# Shaping a nanobody against a DjlA N-terminal domain-containing protein

The surface covered by this nanobody was mostly helical, mixing acidic side chains with hydrophobic ones and histidines. It belonged to a co-chaperone DjlA N-terminal domain-containing protein from Verrucomicrobiaceae. All structures and binding outcomes here were estimated by computation, and none was measured.

Target sequence: MTDHLASALLAAVSYIERRDVSEEIADEDVRVLEEIFHHLHLCSEAERECIRECARIVATQVTDARHRQSLSAVIENLDP

Starting nanobody: QVQLQESGGGLVQAGDSLRLSCAASGRTVVIYAVGWFRQAPGKEREFVAGIRWIASRTHYADFVKGRFTISRDNVKNTVYLQMNSLKPEDTAVYYCAASDEPGAGFEPEDLDYWGQGTQVTVSS

Numbering runs sequentially along each chain, without an antibody scheme. At the start, the binder's CDR1 lay against target E34, H38, H41 and P80. CDR2 stretched from target E23 to H41 and reached N77, while CDR3 touched target E34, E35 and H38.

Every swap was made in the binder, and each mutant was compared with the template, meaning the best design up to that point.

## Mutant 1

V30→F + Y32→S was predicted to strengthen binding. The binder's V30 had touched target H41 and P80, whereas the larger phenylalanine lay against E34, F37, H38 and H41. The ring may have filled room vacated at position 32, where serine only grazed target E34. The pose also shifted, taking binder W53 off target F37 and H41 and letting binder I54 form a backbone hydrogen bond with target N77. This became the template.

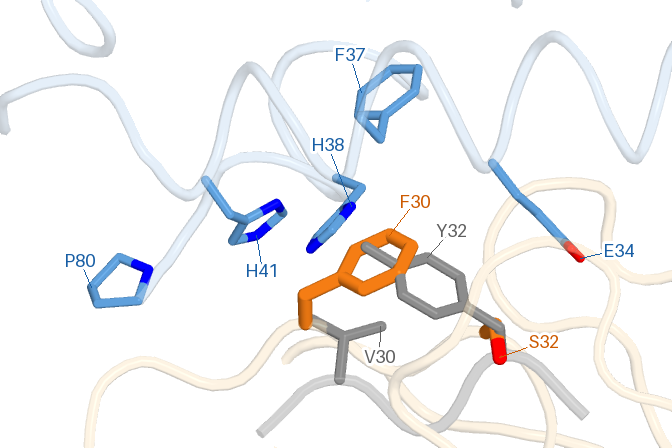
V30→F + Y32→S near target E34, F37, H38, H41 and P80, with old side chains gray, new ones orange and target residues blue. Dashes in these pictures mark polar contacts in a single prediction; the text counts only contacts that most of the models share.

## Mutant 2

With F30→Y + P102→H, computed binding went down sharply. Tyrosine kept target F37 and H41 but lost E34 and H38, and the backbone bond to target N77 disappeared. Histidine touched the same residues as proline, so the contacts did not settle which swap mattered more.

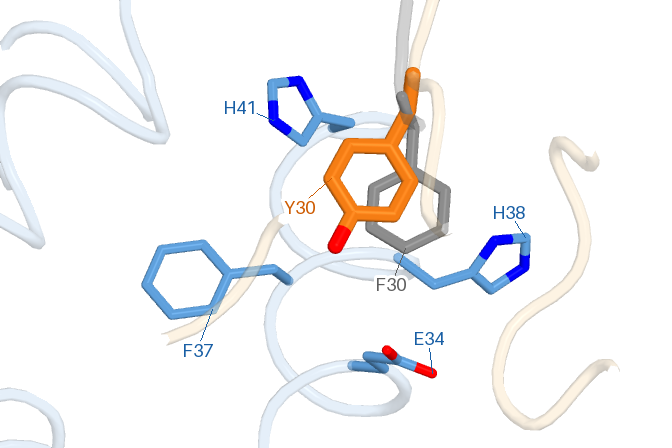
F30→Y beside target E34, F37, H38 and H41.

## Mutant 3

S32→N + R57→K + G103→Y gave a much poorer predicted binder. Lysine retained the salt bridges to target E23 and D27 but left V30. Asparagine met target E34, and tyrosine reached V30 and R31. Meanwhile, binder F30 lost target E34 and H38, and binder R52 lost target V30, suggesting that the new contacts displaced existing ones.

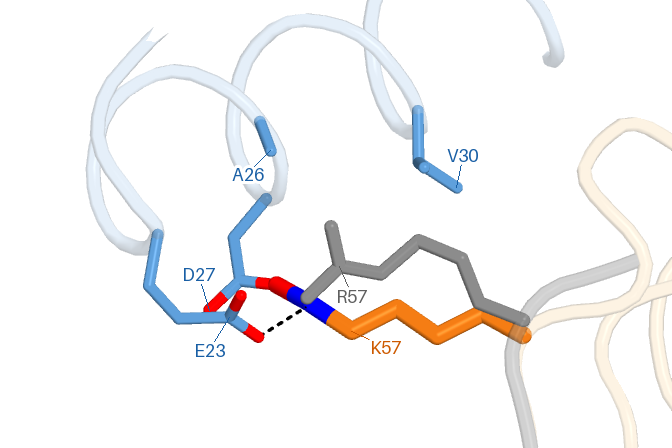
R57→K with target E23, A26, D27 and V30.

## Mutant 4

A55→M + P102→Y was expected to reduce affinity. Methionine extended beyond target V30 to E17 and L33, while tyrosine kept proline's partners. The added bulk may have unseated the binder, since its F30 lost target E34 and H38 and the backbone bond to target N77 broke.

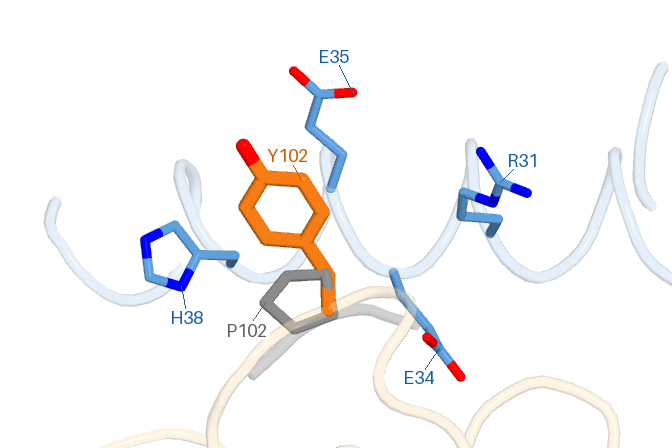
P102→Y among target R31, E34, E35 and H38.

## Mutant 5

Computed binding went up with F30→W + S32→Y + W53→L. Tryptophan kept target H41 and spread toward R48, L78, D79 and P80. The restored tyrosine took over target E34 and H38 and hydrogen-bonded to H41. Leucine, like the tryptophan it replaced, only brushed target N77. The two CDR1 rings probably complemented each other by covering adjacent patches. All three swaps were carried forward.

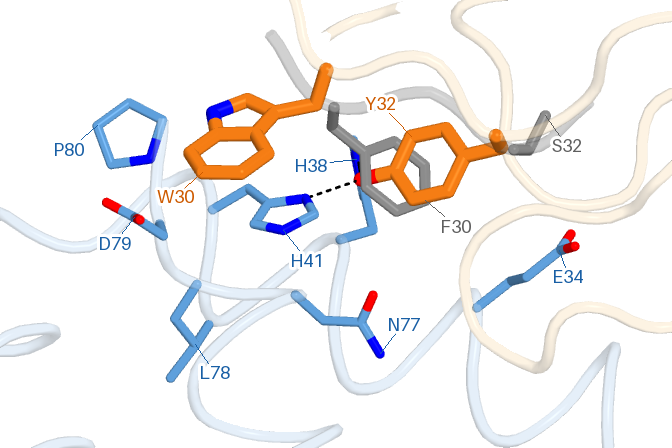
F30→W + S32→Y against target E34, H38, H41 and N77 through P80.

## Mutant 6

S56→G + G103→S + F106→Y was expected to enhance affinity. Serine 103 preserved glycine's backbone hydrogen bond to target E34 and added contact with R31. Elsewhere, binder H59 gained a hydrogen bond to target D27. Positions 56 and 106 had no lasting target contact before or after, though they could have influenced loop shape. This mutant became the template.

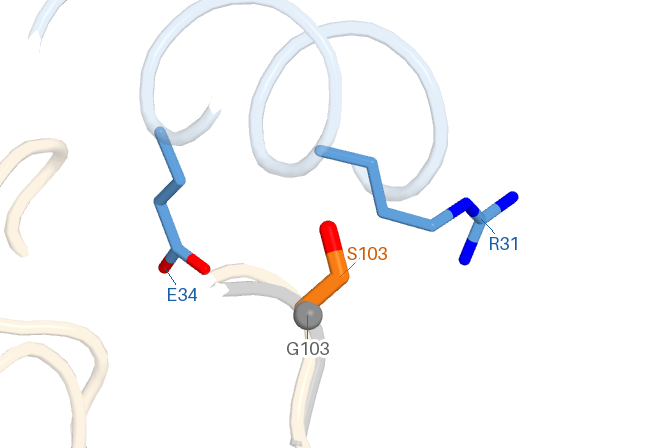
G103→S next to target R31 and E34.

## Mutant 7

W30→T + R52→N + R57→H was predicted to weaken binding greatly, and no reliable pose emerged. In the template, binder R52 had paired with target E34, and binder R57 with E23 and D27. Removing both positive charges from this acidic face, along with the broad tryptophan ring, probably left too little to anchor the binder.

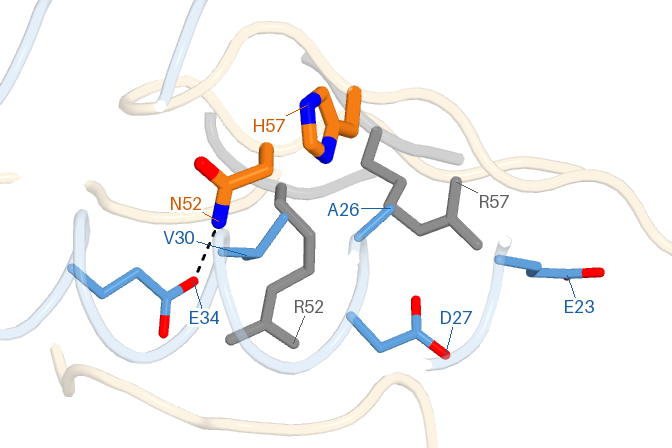
R52→N + R57→H near target E23, A26, D27, V30 and E34.

## Mutant 8

Y32→F + R52→L + A55→G made a far poorer predicted binder, which could not be placed with confidence. Phenylalanine lacked the hydroxyl for bonding to target H41, leucine had no charge to pair with E34, and glycine removed the methyl group that had touched V30. Any of these could have contributed.

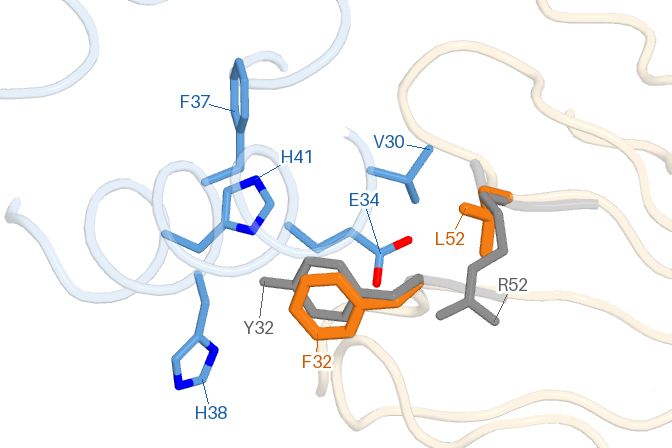
Y32→F + R52→L, laid onto the template's pose, with target V30, E34, F37, H38 and H41.

## Mutant 9

R27→S + R57→K left computed binding essentially unchanged. Binder R27 had only skimmed target D79 and P80, and serine made no steady contact. Lysine lost the hydrogen bond to the backbone of target E23 but kept the salt bridges to E23 and D27, suggesting that charge mattered more here than arginine's shape. The template was retained.

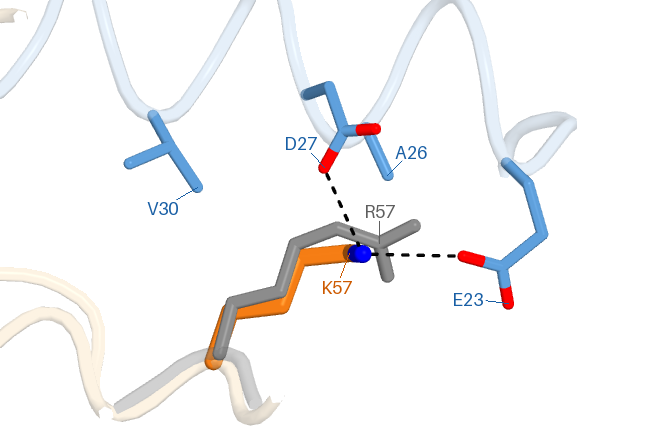
R57→K facing target E23, A26, D27 and V30.

## Mutant 10

Computed binding fell steeply with Y32→Q + R52→V + A55→F, and the pose became uncertain. The swaps removed the ring beside target H38 and H41 and the charge paired with E34. Phenylalanine may also have been too large for alanine's spot on target V30.

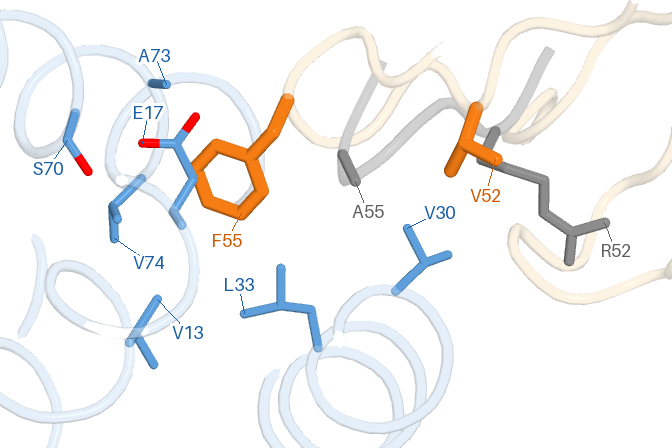
R52→V + A55→F with target residues including E17, V30, L33 and V74.

## Mutant 11

W30→L + Y32→Q + I54→W was expected to reduce affinity severely, with no dependable pose. Both CDR1 rings around target H41 were gone. In addition, tryptophan may have crowded the site where isoleucine had fitted against target L33, E34, F37 and N77.

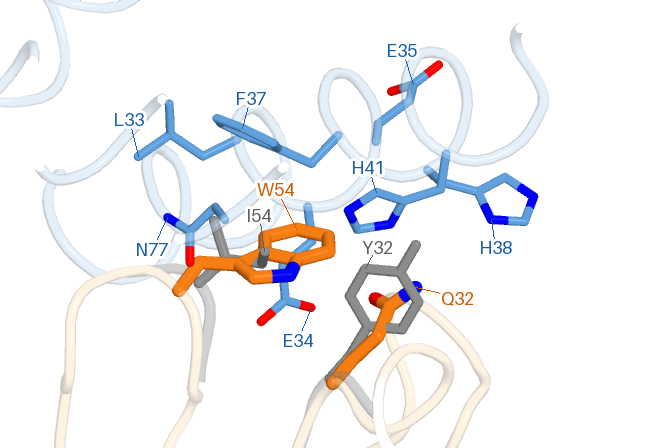
Y32→Q + I54→W, overlaid on the template's pose, near target L33, E34, F37, H38, H41 and N77.

## Mutant 12

R52→Q + R57→M + P102→S was predicted to weaken binding drastically and yielded no trustworthy pose. Glutamine and methionine were long but neutral, unable to replace the salt bridges to target E23, D27 and E34. Serine also removed the proline ring that had rested on target E34 and H38.

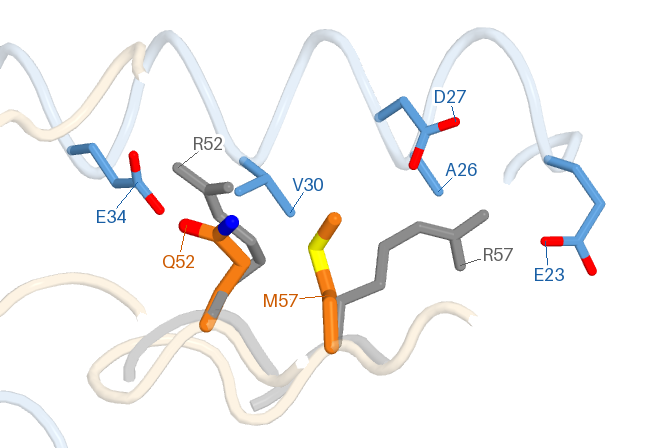
R52→Q + R57→M, placed on the template's pose, beside target E23, A26, D27, V30 and E34.

## Mutant 13

Y32→L + I54→V + R57→Y was a much poorer predicted binder. Leucine lost target H38 and H41, and the shorter valine lost L33 and E34. Tyrosine still covered target A26 and V30 but formed no salt bridges, and binder H59 lost its bond to target D27. Both packing and charge pairing had thinned, plausibly explaining the drop.

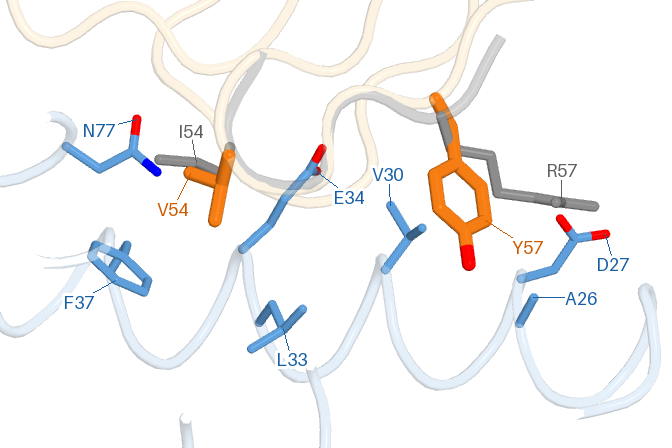
I54→V + R57→Y with target A26, D27, V30, L33, E34, F37 and N77.

## Mutant 14

Computed binding went down with W30→I + S103→Y. Isoleucine kept target H41 but not L78, D79 or P80, and binder Y32 stopped packing against target H41. Tyrosine 103 added a hydrogen bond to target E35, which apparently did not make up for the lost coverage.

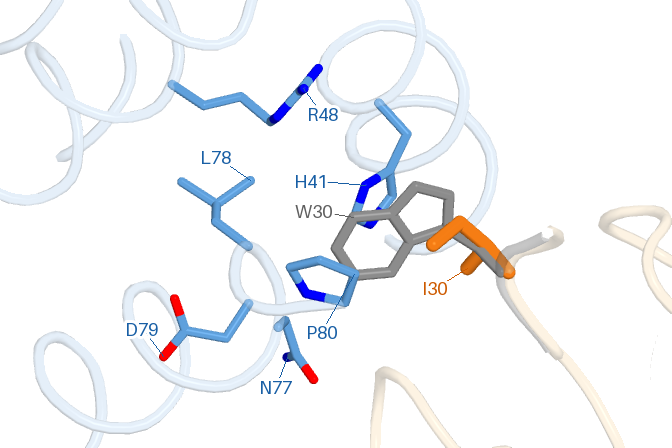
W30→I near target H41, R48 and N77 through P80.

## Mutant 15

A55→L + S103→N was expected to reduce affinity. Leucine reached target E17 and L33 as well as V30, while asparagine reproduced serine's contacts. Binder R57 lost its bond to the backbone of target E23, perhaps because the extra bulk at 55 nudged CDR2.

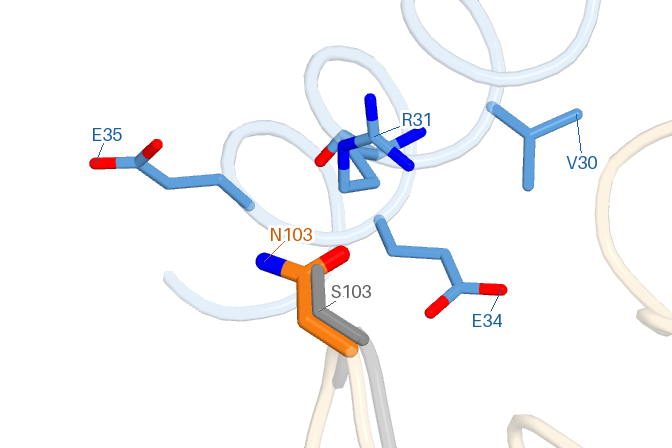
S103→N beside target V30, R31, E34 and E35.

## Mutant 16

Y32→W + A55→D sent computed binding far down and left the binder without a credible pose. Tryptophan may not have fitted tyrosine's place by target H38 and H41. Aspartate brought negative charge to a position that had touched hydrophobic target V30, on an already acidic face.

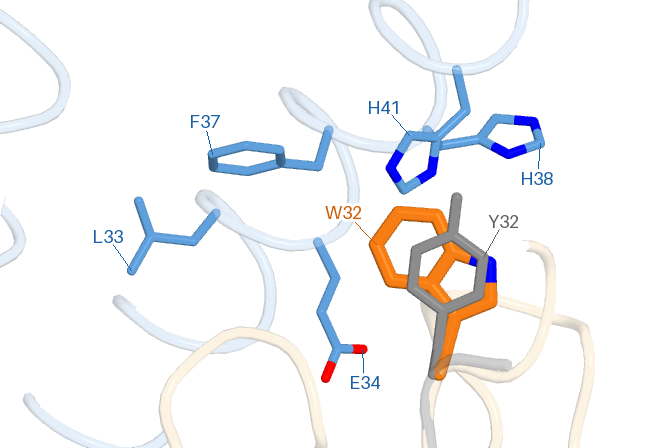
Y32→W, superimposed on the template's pose, with target L33, E34, F37, H38 and H41.

## Mutant 17

A55→I + P102→K was predicted to weaken binding substantially. Lysine gained a salt bridge to target E35, but isoleucine exchanged V30 for E17 and L33, and binder S103 lost target R31. Giving up proline's rigidity and alanine's compact fit may have cost more than the new charge pair returned.

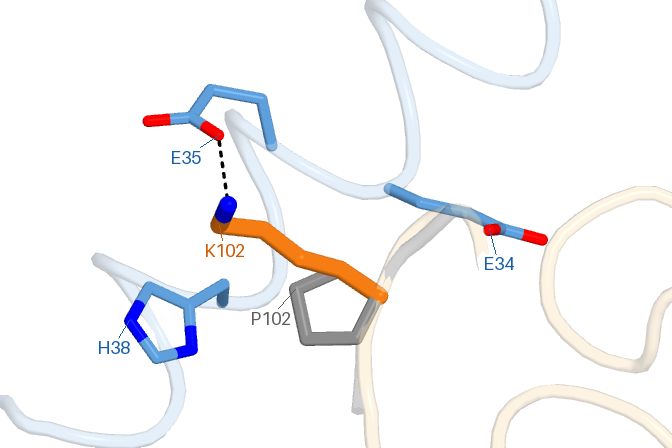
P102→K near target E34, E35 and H38.

## Mutant 18

R52→H + I54→M produced a far poorer predicted binder. Histidine offered target E34 a hydrogen bond in place of the salt bridge, likely a weak substitute because histidine is usually uncharged. Methionine traded target L33 for H41, and binder S103 again lost target R31.

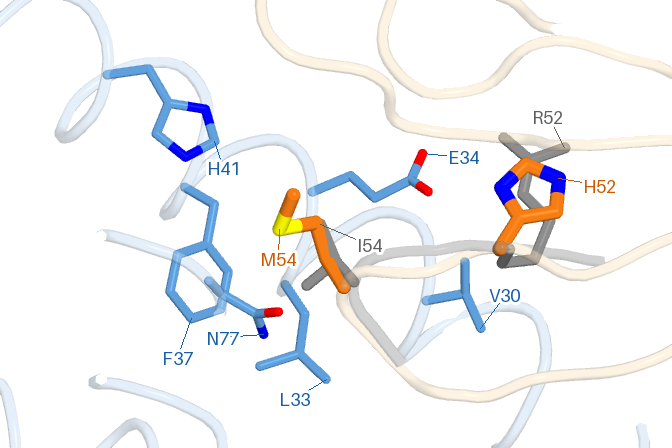
R52→H + I54→M among target V30, L33, E34, F37, H41 and N77.

## Mutant 19

W30→K + Y32→F + P102→Y was expected to reduce affinity. Lysine hydrogen-bonded to the backbone of target N77 and D79 but no longer covered L78. Phenylalanine lost target H41, while tyrosine 102 added E35. The new contacts seemingly could not offset these losses and the looser CDR2 packing around target E23 and V30.

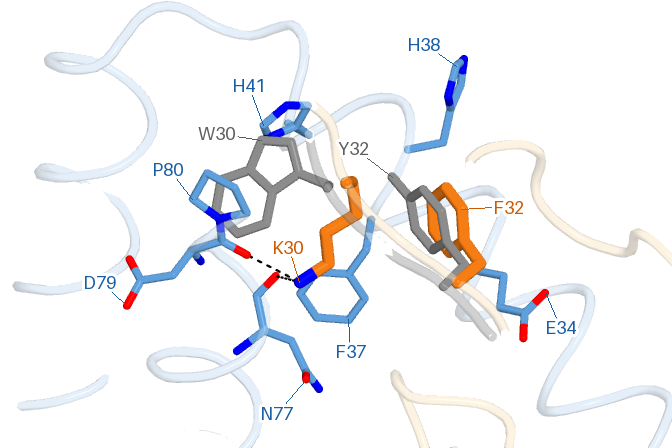
W30→K + Y32→F against target E34, F37, H38, H41, N77, D79 and P80.

## The final design and the target's preferences

Mutant 6 was the best overall, a far better predicted binder than the start, with a confidently modelled interface. Its net swaps were V30→W + W53→L + S56→G + G103→S + F106→Y.

Final nanobody: QVQLQESGGGLVQAGDSLRLSCAASGRTVWIYAVGWFRQAPGKEREFVAGIRLIAGRTHYADFVKGRFTISRDNVKNTVYLQMNSLKPEDTAVYYCAASDEPSAGYEPEDLDYWGQGTQVTVSS

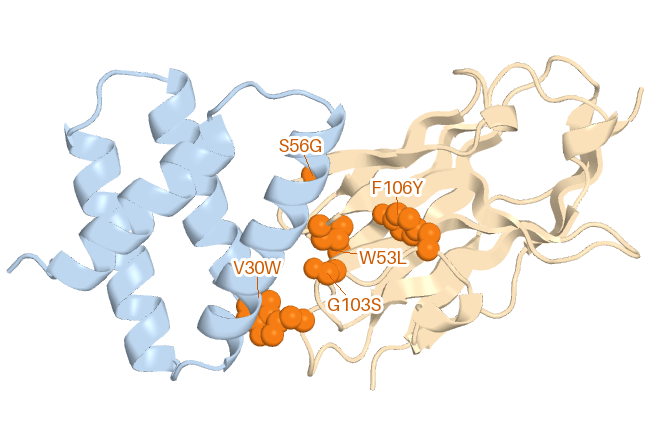
The final complex, with the target pale blue, the binder pale orange and side chains differing from the start as orange spheres.

Because swaps came in groups, preferences at single positions remained inferences. The predictions favored positive charge toward the target's acidic side: binder R52 for target E34, and arginine or lysine at 57 for target E23 and D27, with binder H59 also bonding to D27. Around target H41 they favored two aromatic residues, binder W30 reaching target L78 through P80 and binder Y32 covering target H38 while hydrogen-bonding to H41.

Between these regions, the predictions favored moderate or small side chains: binder I54 against target L33 and F37, and binder A55 on target V30. In CDR3 they favored proline at 102 and a small serine at 103, its backbone bonded to target E34.

The changes to avoid, according to the predictions, were neutralizing position 52 or 57, replacing the paired CDR1 rings, adding bulk or negative charge at 55, and enlarging 102 or 103 to gain contacts at the expense of the existing fit.